# Mutating a minibinder against a Pseudomonas sugar ABC transporter ATPase

A helix-borne tryptophan, with several aspartates nearby, marked the site studied on this sugar ABC transporter ATPase from Pseudomonas. The binder was an 82-residue miniprotein. All structures were computed, and every change in binding reflects a prediction model's rating of the interface rather than a measurement.

Target sequence: MSDSIHWFVVTCPSDEQAHVLGRSLLDWMIERKIVAAQLCPRSGLYLPGDDAQGFDHGIDYCGVQLVQERTVFHAGDCGLEGLACPSCRQVSAADEIVWDEAVDKWFAGQDDATLNCPVCLQAGRLHDWQFLPMPWAFGNLGVGFCNWWPDEVMIQSLLAELGPDTRQVRQHM

Starting binder sequence: MASIYEFSVSQEGVRLSERIESREDLRRAADELEALLDEKLRRGEASRRVYRYLRFLIRLTARSKVNLENSFQYRNIIRRIA

Predicted structure:
């Protein structure tokens, strides 16, 4: 019993802006019949709408999840093996970097939390490091397609609605 | 065949996930899971990398807003600790 979630993640300057952008995106999806207008009380998801494509009709836990709070969008079962420095691009093993302390600072409201690269010694913002084997993201708005695989056209449409700083996370749990 | 410790943790994890009906239940389960994970590290049964990752997952789950419909995600984290 595993779930696959394709997240689109934004770090809005405020929680109010995250709520506004999330509502706007949801309205856009409802208008285009990508999702149903009401949350499913059983799953807590916005179910696929009449014009939705790219999901498995046989999976009950299927739909869009909206997260409008500061959190971490991690990759799931693959865990965390390493981090690539944004400056020198060298990969360090996860146990060589105190990434969890920076994550705690992120939860405490520090958008500028940094990690020091053990190779080049440059500090880089937590958000700019590449988490491996699969990327993570840090944000206060997340739109997750649960057991749903949007095609490239849909992905580009979502990126256009959410903005150029949108990060994607492919979470498997 | 799984070790007795791994089996015991797995059974405790299932029991904890079945009792989550509120924010307080979620926080209590997270505290219990951290204690189990700390013991696993103390006994040398988890690497520091695995320990830090799983502790992050526990804390992430405990910080989420209460949503009883989302308790299934917590069960996935519990299974990984087992």
């Amino acid at each position: 019993m595993s779930d696959s979630i394709h997240w689109f993640v934004v770090t809005c300057p405020s929680d109010e802006q995250a709520h506004v952008l999330g509502r706007s995106l949801l309205d856009w999806m409802i208008e285009r019949k990508i999702v149903a207008a009401q949350l499913c009380p059983r799953s807590g998801l916005y179910l696929p709408g009449d014009d939705a494509q790219g999901f498995d009709h046989g999976i009950d836990y299927c739909g869009v999840q909206l997260v409008q709070e500061r959190t971490v969008f991690h990759a799931g079962d693959c865990g965390l093996e390493g981090l690539a420095c944004p400056s020198c691009r060298q990969v360090s093993a996860a146990d060589e970097i105190v990434w969890d302390e920076a994550v705690d600072k992120w939860f405490a409201g520090q958008d500028d939390a940094t990690l020091n690269c053990p190779v080049c010694l440059q500090a880089g913002r937590l958000h700019d490091w590449q988490f491996l084997p699969m990327p993570w993201a840090f944000g206060n708005l997340g739109v997750g397609f649960c057991n749903w695989w949007p095609d490239e056209v849909m992905i580009q449409s979502l990126l256009a609605e959410l903005g150029p700083d949108t990060r994607q996370v492919r979470q498997h749990m | 065949m799984a070790s007795i410790y791994e089996f015991s943790v797995s059974q405790e994890g299932v029991r904890l996930s079945e009792r989550i009906e509120s924010r307080e239940d979620l926080r209590r389960a997270a505290d219990e899971l951290e204690a189990l994970l700390d013991e696993k590290l103390r006994r040398g049964e988890a690497s520091r990398r695995v320990y830090r990752y799983l502790r992050f997952l526990i804390r992430l789950t405990a910080r989420s807003k209460v949503n009883l419909e989302n308790s299934f995600q917590y069960r996935n984290i519990i299974r990984r600790i087992a």

The binder's second helix lay across the site. Its Phe56 rested against the target's Val72, His74, Trp99, Val103 and Trp136, while its Arg49, Arg52, Arg55 and Arg59 paired with the target's Asp95, Asp100 and Asp104. A script chose the mutations, all in the binder, and applied each set to the best design so far, called the parent sequence.

## Design 1

The mutations were arginine 49 to glutamate and arginine 80 to histidine, and predicted binding worsened. Arg49 had lain against the target's Ala94 and formed a salt bridge with Asp95, whereas Glu49 found no steady contact. Arg80 had held the target's Asp77 through a salt bridge and a hydrogen bond to its backbone, but the shorter histidine only grazed it. Two charge pairs disappeared together, which probably explained the decline, though their shares could not be separated.

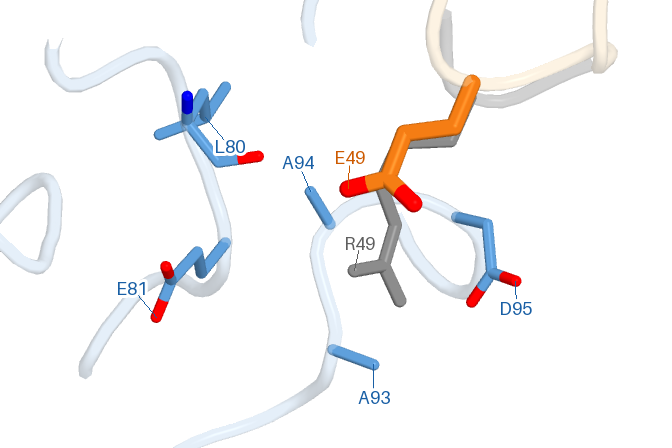
Arginine 49 to glutamate near the target's Ala94 and Asp95, with the old side chain gray, the new one orange and target residues blue. Here and below, any dashes link polar atoms that lie close in one sampled model; the description keeps to bonds found in a majority of the models.

## Design 2

With leucine 57 to tryptophan, arginine 63 to glutamine and arginine 80 to methionine installed, the binder was predicted to be far inferior. The three original residues had touched the target's His74, Phe107 and Asp77, respectively. The variant could not be placed reliably, so its contacts were unknown. Tryptophan may have crowded His74, and methionine could not have kept the salt bridge to Asp77.

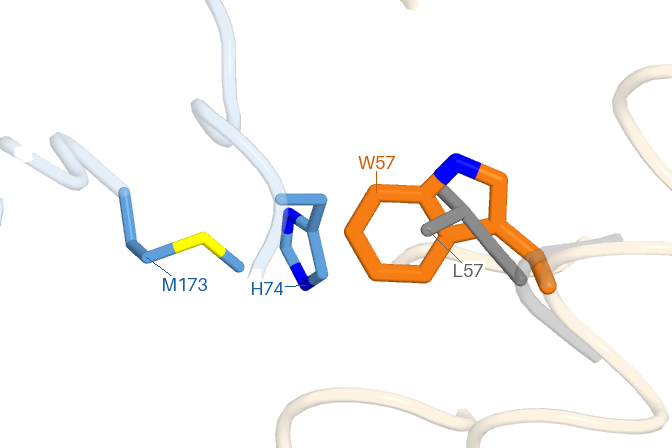
Leucine 57 to tryptophan beside the target's His74 and Met173.

## Design 3

Set against the parent sequence, the variant carrying arginine 59 to methionine and leucine 60 to proline was modelled to bind far more weakly. Arg59 had paired with the target's Asp104, and Leu60 had leaned on its Phe107. No trustworthy arrangement of the complex emerged. Besides the lost charge, proline was a natural suspect, because it lacks the backbone amide hydrogen that a helix needs and could have distorted the main binding helix.

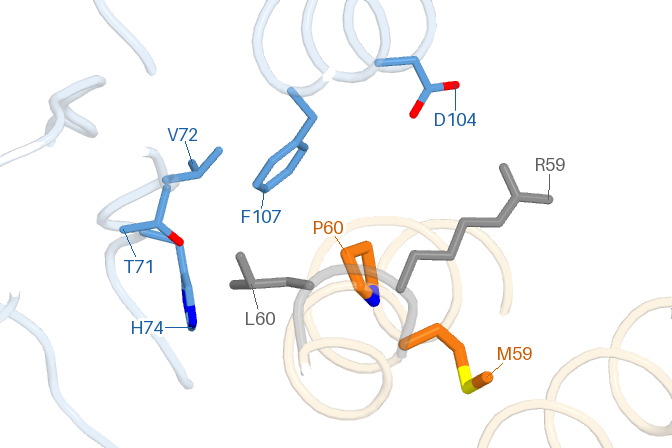
Leucine 60 to proline and arginine 59 to methionine, overlaid on the parent's pose near the target's Asp104 and Phe107.

## Design 4

This design combined arginine 49 to tryptophan, phenylalanine 56 to histidine and phenylalanine 72 to leucine, and computed binding fell sharply. The model found no dependable way to dock it. The binder's Phe72 had no steady contact to lose at this stage, but Arg49 had paired with the target's Asp95, and Phe56 had filled the hydrophobic patch around the target's Trp99. A smaller, polar ring in that patch was a plausible cause, although it was not tested alone.

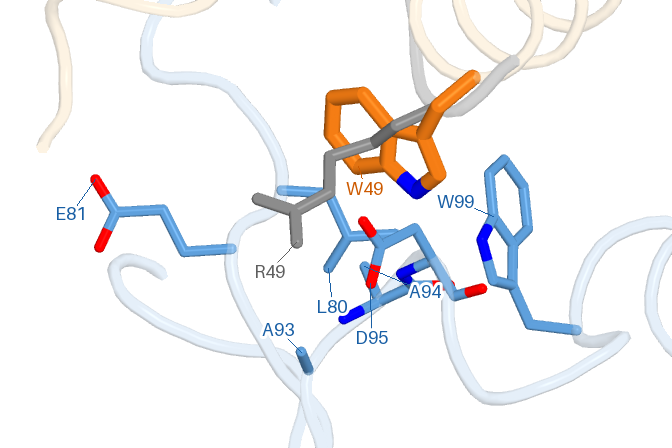
Arginine 49 to tryptophan among the target's Leu80, Glu81, Ala94 and Asp95.

## Design 5

Leucine 60 to glutamate, together with serine 64 to threonine, gave a much poorer predicted binder. Glu60 still reached the target's Phe107, as leucine had, and also touched its His74. Thr64 lost serine's faint contact with the target's Glu69. The likely cost was a carboxylate pressed against an aromatic surface, where it would shed water with little compensation, though the threonine may have contributed.

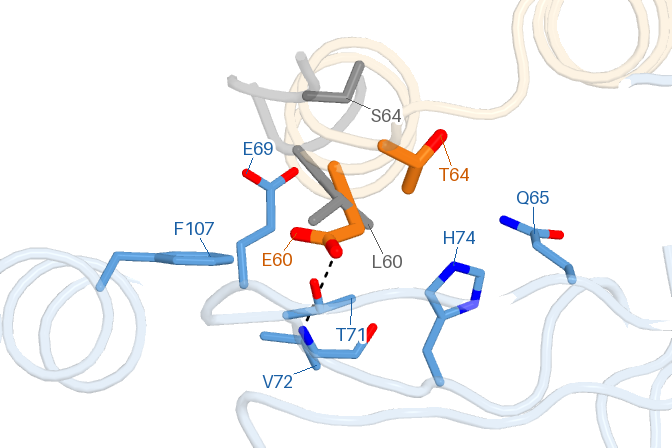
Leucine 60 to glutamate and serine 64 to threonine, with the target's Glu69, His74 and Phe107.

## Design 6

The variant with arginine 52 to isoleucine and phenylalanine 72 to asparagine was predicted to bind about as well as the parent sequence, which was retained. Ile52 kept arginine's packing against the target's Trp99 and Asp100, but gave up the salt bridge to Asp100 and a hydrogen bond to the Ile97 backbone. Asn72 brushed the target's Met1 and Asp3, and the binder's own Met1 met the target's Cys78. Position 52 apparently could do without its charge, unless these small gains masked a loss.

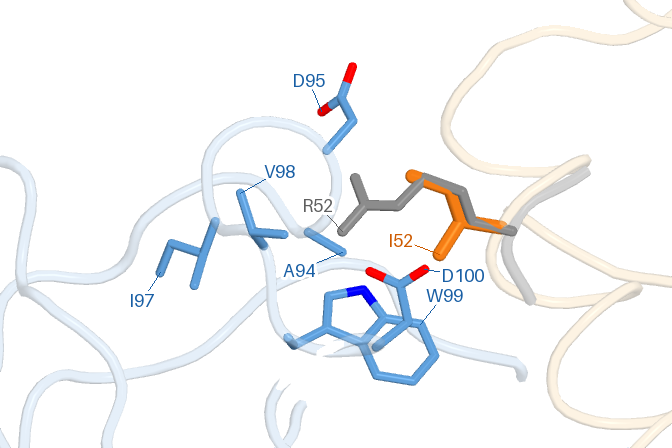
Arginine 52 to isoleucine beside the target's Ile97, Trp99 and Asp100.

## Design 7

The mutations were alanine 46 to valine, serine 64 to glycine and glutamine 73 to arginine, and predicted binding improved. Position 46 had no steady target contact before or after, and Gly64 lost the light touch on the target's Glu69. Arg73 only skimmed the target's Met173, against which glutamine had packed. The contacts did not explain the gain. All three positions lay in loops, so a change in loop shape or flexibility was one possibility. This design became the parent sequence.

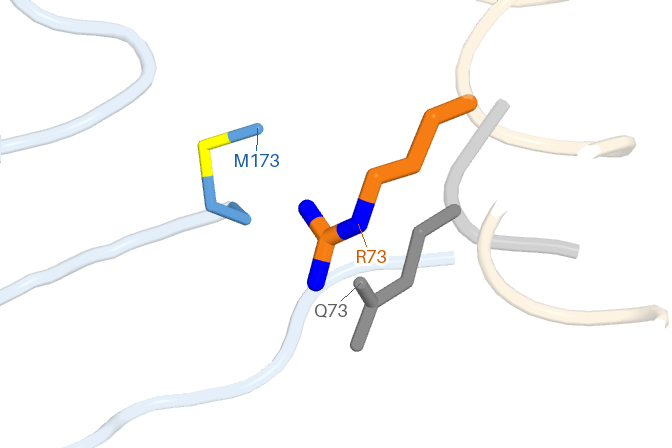
Glutamine 73 to arginine near the target's Met173, with the old binder overlaid on the new pose.

## Design 8

With arginine 52 to glutamine and glutamate 69 to methionine installed, the binder came out roughly equivalent in the prediction, and the parent sequence stayed. Gln52 preserved the packing on the target's Trp99 and the bond to its Ile97 backbone, lost the bond to Ala94, and exchanged the Asp100 salt bridge for a hydrogen bond. Met69 settled against the target's Met1 and Tyr61, where glutamate had only grazed Tyr61.

Elsewhere, the binder's Arg48 reached the target's Asp95 and its Arg55 paired with Asp104, while its Leu57 left His74. Glutamine seemed an adequate stand-in, perhaps helped by the neighbouring arginines.

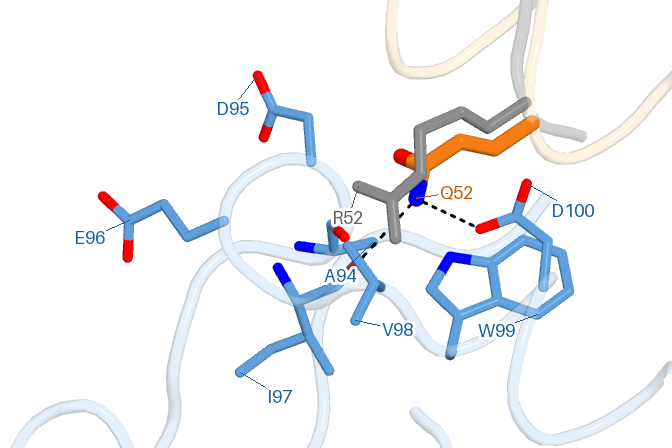
Arginine 52 to glutamine with the target's Ala94, Ile97, Trp99 and Asp100.

## Design 9

Compared with the parent sequence, a variant bearing phenylalanine 56 to lysine, leucine 57 to lysine and leucine 60 to threonine had far weaker predicted binding. These residues had formed a nonpolar face covering the target's Val72, His74, Trp99, Val103, Phe107 and Trp136. No credible pose was found once all three were charged or polar. The target's nearby aspartates apparently did not make lysine a substitute for hydrophobic packing.

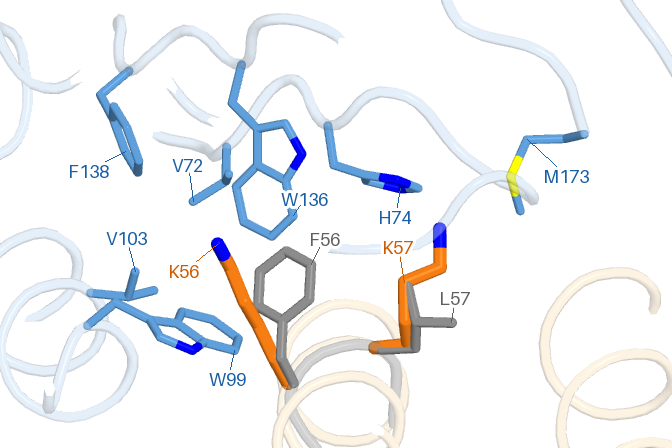
Phenylalanine 56 to lysine and leucine 57 to lysine, overlaid on the parent's pose by the target's His74, Trp99 and Trp136.

## Design 10

This design paired arginine 52 to tryptophan with arginine 63 to phenylalanine, and modelled binding deteriorated greatly. Arg52 had bonded to the backbone of the target's Ala94 and Ile97 and to its Asp100, while Arg63 had rested on its Phe107. The new complex was too uncertain to interpret. Since isoleucine and glutamine had been tolerated at position 52, tryptophan's rigid bulk seemed a likelier problem than the missing charge, but the change at position 63 could also have been responsible.

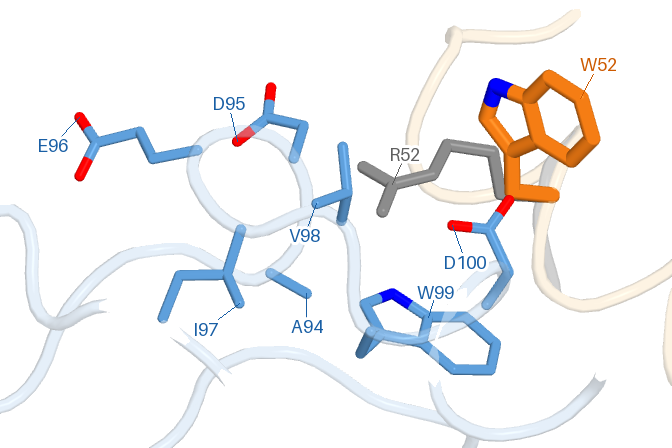
Arginine 52 to tryptophan, overlaid on the parent's pose near the target's Ile97, Trp99 and Asp100.

## Design 11

Introducing arginine 49 to methionine, arginine 52 to tryptophan and glutamate 69 to lysine produced a far inferior binder by prediction. The mutations removed the charges that had paired with the target's Asp95 and Asp100, and reversed one that had just touched its Tyr61. Again the binder's placement was unreliable. Trp52 was shared with the previous design, which strengthened the suspicion against it without isolating it.

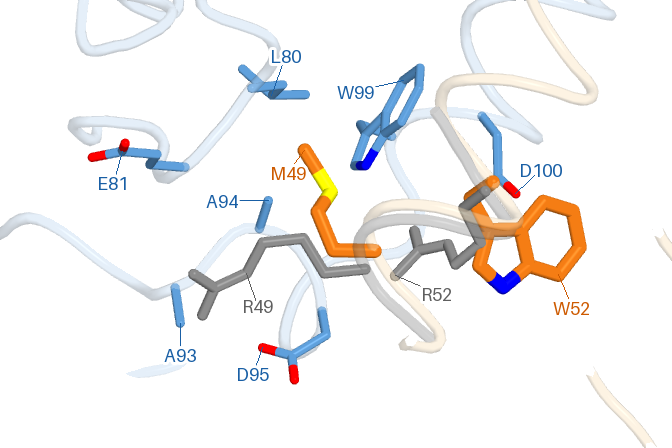
Arginine 52 to tryptophan and arginine 49 to methionine, overlaid on the parent's pose by the target's Asp95, Trp99 and Asp100.

## Design 12

The variant with arginine 49 to methionine, leucine 57 to aspartate and leucine 60 to valine was expected to bind much like the parent sequence, and did not replace it. Met49 kept the packing on the target's Ala94 and Asp95 without the salt bridge. Asp57 lost leucine's contact with the target's His74, and Val60 only skimmed its Val72 and Phe107.

The pose shifted. The binder's Arg52 lost its bonds to the target backbone and its Arg80 lost the Asp77 salt bridge, while Arg52, Arg55 and Lys65 gained contacts with the target's Val98, Asp104 and Glu69, respectively. With Phe56 intact, the interface seemed able to absorb changes around it.

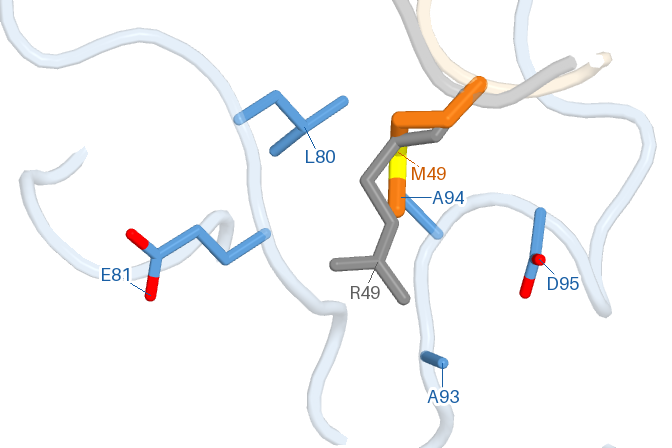
Arginine 49 to methionine next to the target's Ala94 and Asp95.

## Design 13

The mutations were arginine 49 to glutamate, glutamate 69 to histidine and arginine 73 to histidine, and computed binding declined. Glu49 sat close to the target's Asp95, putting like charges where a salt bridge had been. His69 bonded to the target's Asp3 and packed on Tyr61, His73 lay more fully against Met173, and the binder's Leu60 gained His74. Repulsion plausibly outweighed these additions, since both Glu49 designs fared worse whereas neutral methionine had been tolerated in design 12.

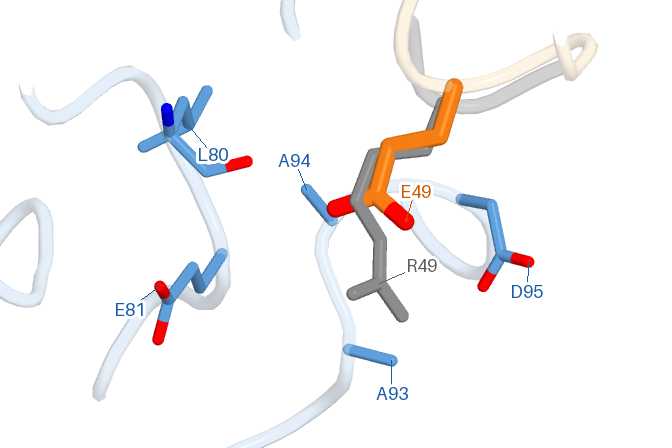
Arginine 49 to glutamate with the target's Glu81, Ala94 and Asp95.

## Design 14

With tyrosine 53 to asparagine, phenylalanine 56 to tyrosine and glutamate 69 to lysine in place, the binder was modelled as far poorer, and no convincing complex formed. Tyr53 had bonded to the backbone of the target's Gly76 and packed on Gly79 and Trp136, a span that asparagine was probably too short to cover. Tyr56 would have brought a hydroxyl into the hydrophobic patch. Lys69 had also appeared in design 11, so it could not be cleared.

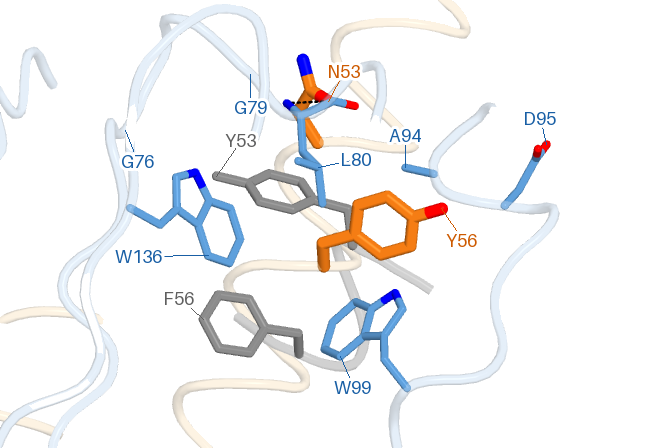
Phenylalanine 56 to tyrosine and tyrosine 53 to asparagine, with the target's Gly76, Trp99 and Trp136.

## Design 15

Against the parent sequence, the variant with serine 71 to asparagine and asparagine 76 to histidine was predicted to bind far more tightly. Neither original loop residue had made steady contact. Asn71 now formed a hydrogen bond with the target's Gln65, while His76 bonded to its Asp3 and packed on its Met173.

The pose shifted here too. The binder's Gln11 bonded to the target's Asp77 backbone, and its Arg49 lost the Asp95 salt bridge. Its Arg52 traded backbone bonds at the target's Ala94 and Ile97 for one at Asp95, and gained packing on Val98. The pair seemed to anchor the loop as a second binding surface, though neither mutation could be credited alone. This design became the parent sequence.

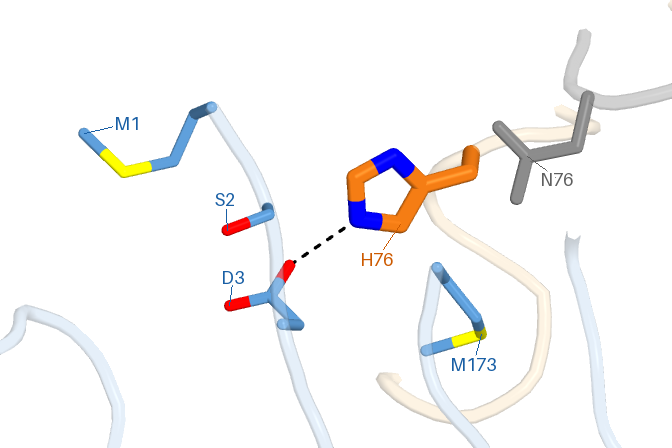
Asparagine 76 to histidine near the target's Asp3 and Met173, with the old binder overlaid on the new pose.

## Design 16

This design brought together arginine 55 to tyrosine, phenylalanine 56 to leucine and phenylalanine 72 to histidine, and predicted binding worsened. Tyr55 lost the salt bridges to the target's Asp100 and Asp104. Leu56 still met the target's Trp99, Val103 and Trp136, but no longer Val72 or His74. In the parent, Phe72 had nestled among the target's Asp3, Ile5, Leu45, Tyr61 and Cys146, whereas His72 moved to Ser43 and Gly44, bonding to the Ser43 backbone.

The binder's Arg49 gained contacts with the target's Leu80, Glu81 and Asp95, while Arg52 and Arg59 lost some of theirs. Weaker hydrophobic packing and the missing charge pairs could each have contributed.

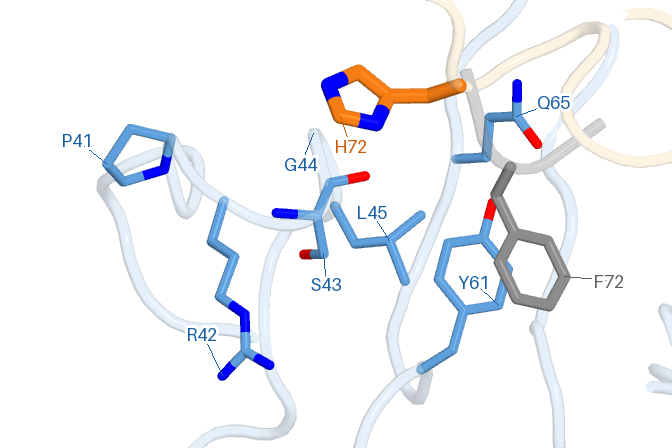
Phenylalanine 72 to histidine with the target's Ser43, Gly44, Leu45 and Tyr61.

## The best design and what the target favored

Design 15 was the best overall, with a confidently modelled interface and far better predicted binding than the start. It carried alanine 46 to valine, serine 64 to glycine, serine 71 to asparagine, glutamine 73 to arginine and asparagine 76 to histidine.

Final binder sequence: MASIYEFSVSQEGVRLSERIESREDLRRAADELEALLDEKLRRGEVSRRVYRYLRFLIRLTARGKVNLENNFRYRHIIRRIA

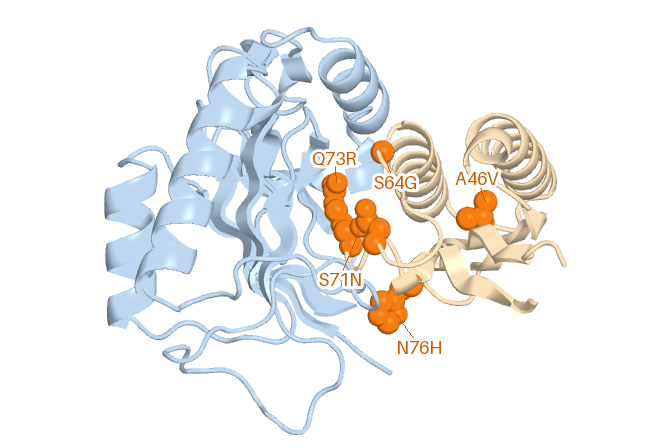
The final complex, with the target pale blue, the binder pale orange and side chains that differ from the start as orange spheres.

On the binder's helix, the predictions favored phenylalanine at 56 against the target's Trp99 patch, tyrosine at 53 reaching Gly76 and Trp136, and a nonpolar residue at 60 by Phe107. Arginines at 55 and 59 suited the target's Asp100 and Asp104, while positions 49, 52 and 57 allowed some substitution.

In the binder's loop, they favored Asn71 and His76 as hydrogen-bond partners for the target's Gln65 and Asp3, and Phe72 in the pocket by Leu45 and Tyr61. Alongside them, the binder's Arg73 lay against the target's Trp7 and Thr71, and its Arg75 paired with Asp3.

With the caveat that mutations always came in groups, the predictions argued against glutamate at binder positions 49 or 60, tryptophan at 52, proline within the binding helix, and any of the tested replacements for Phe56.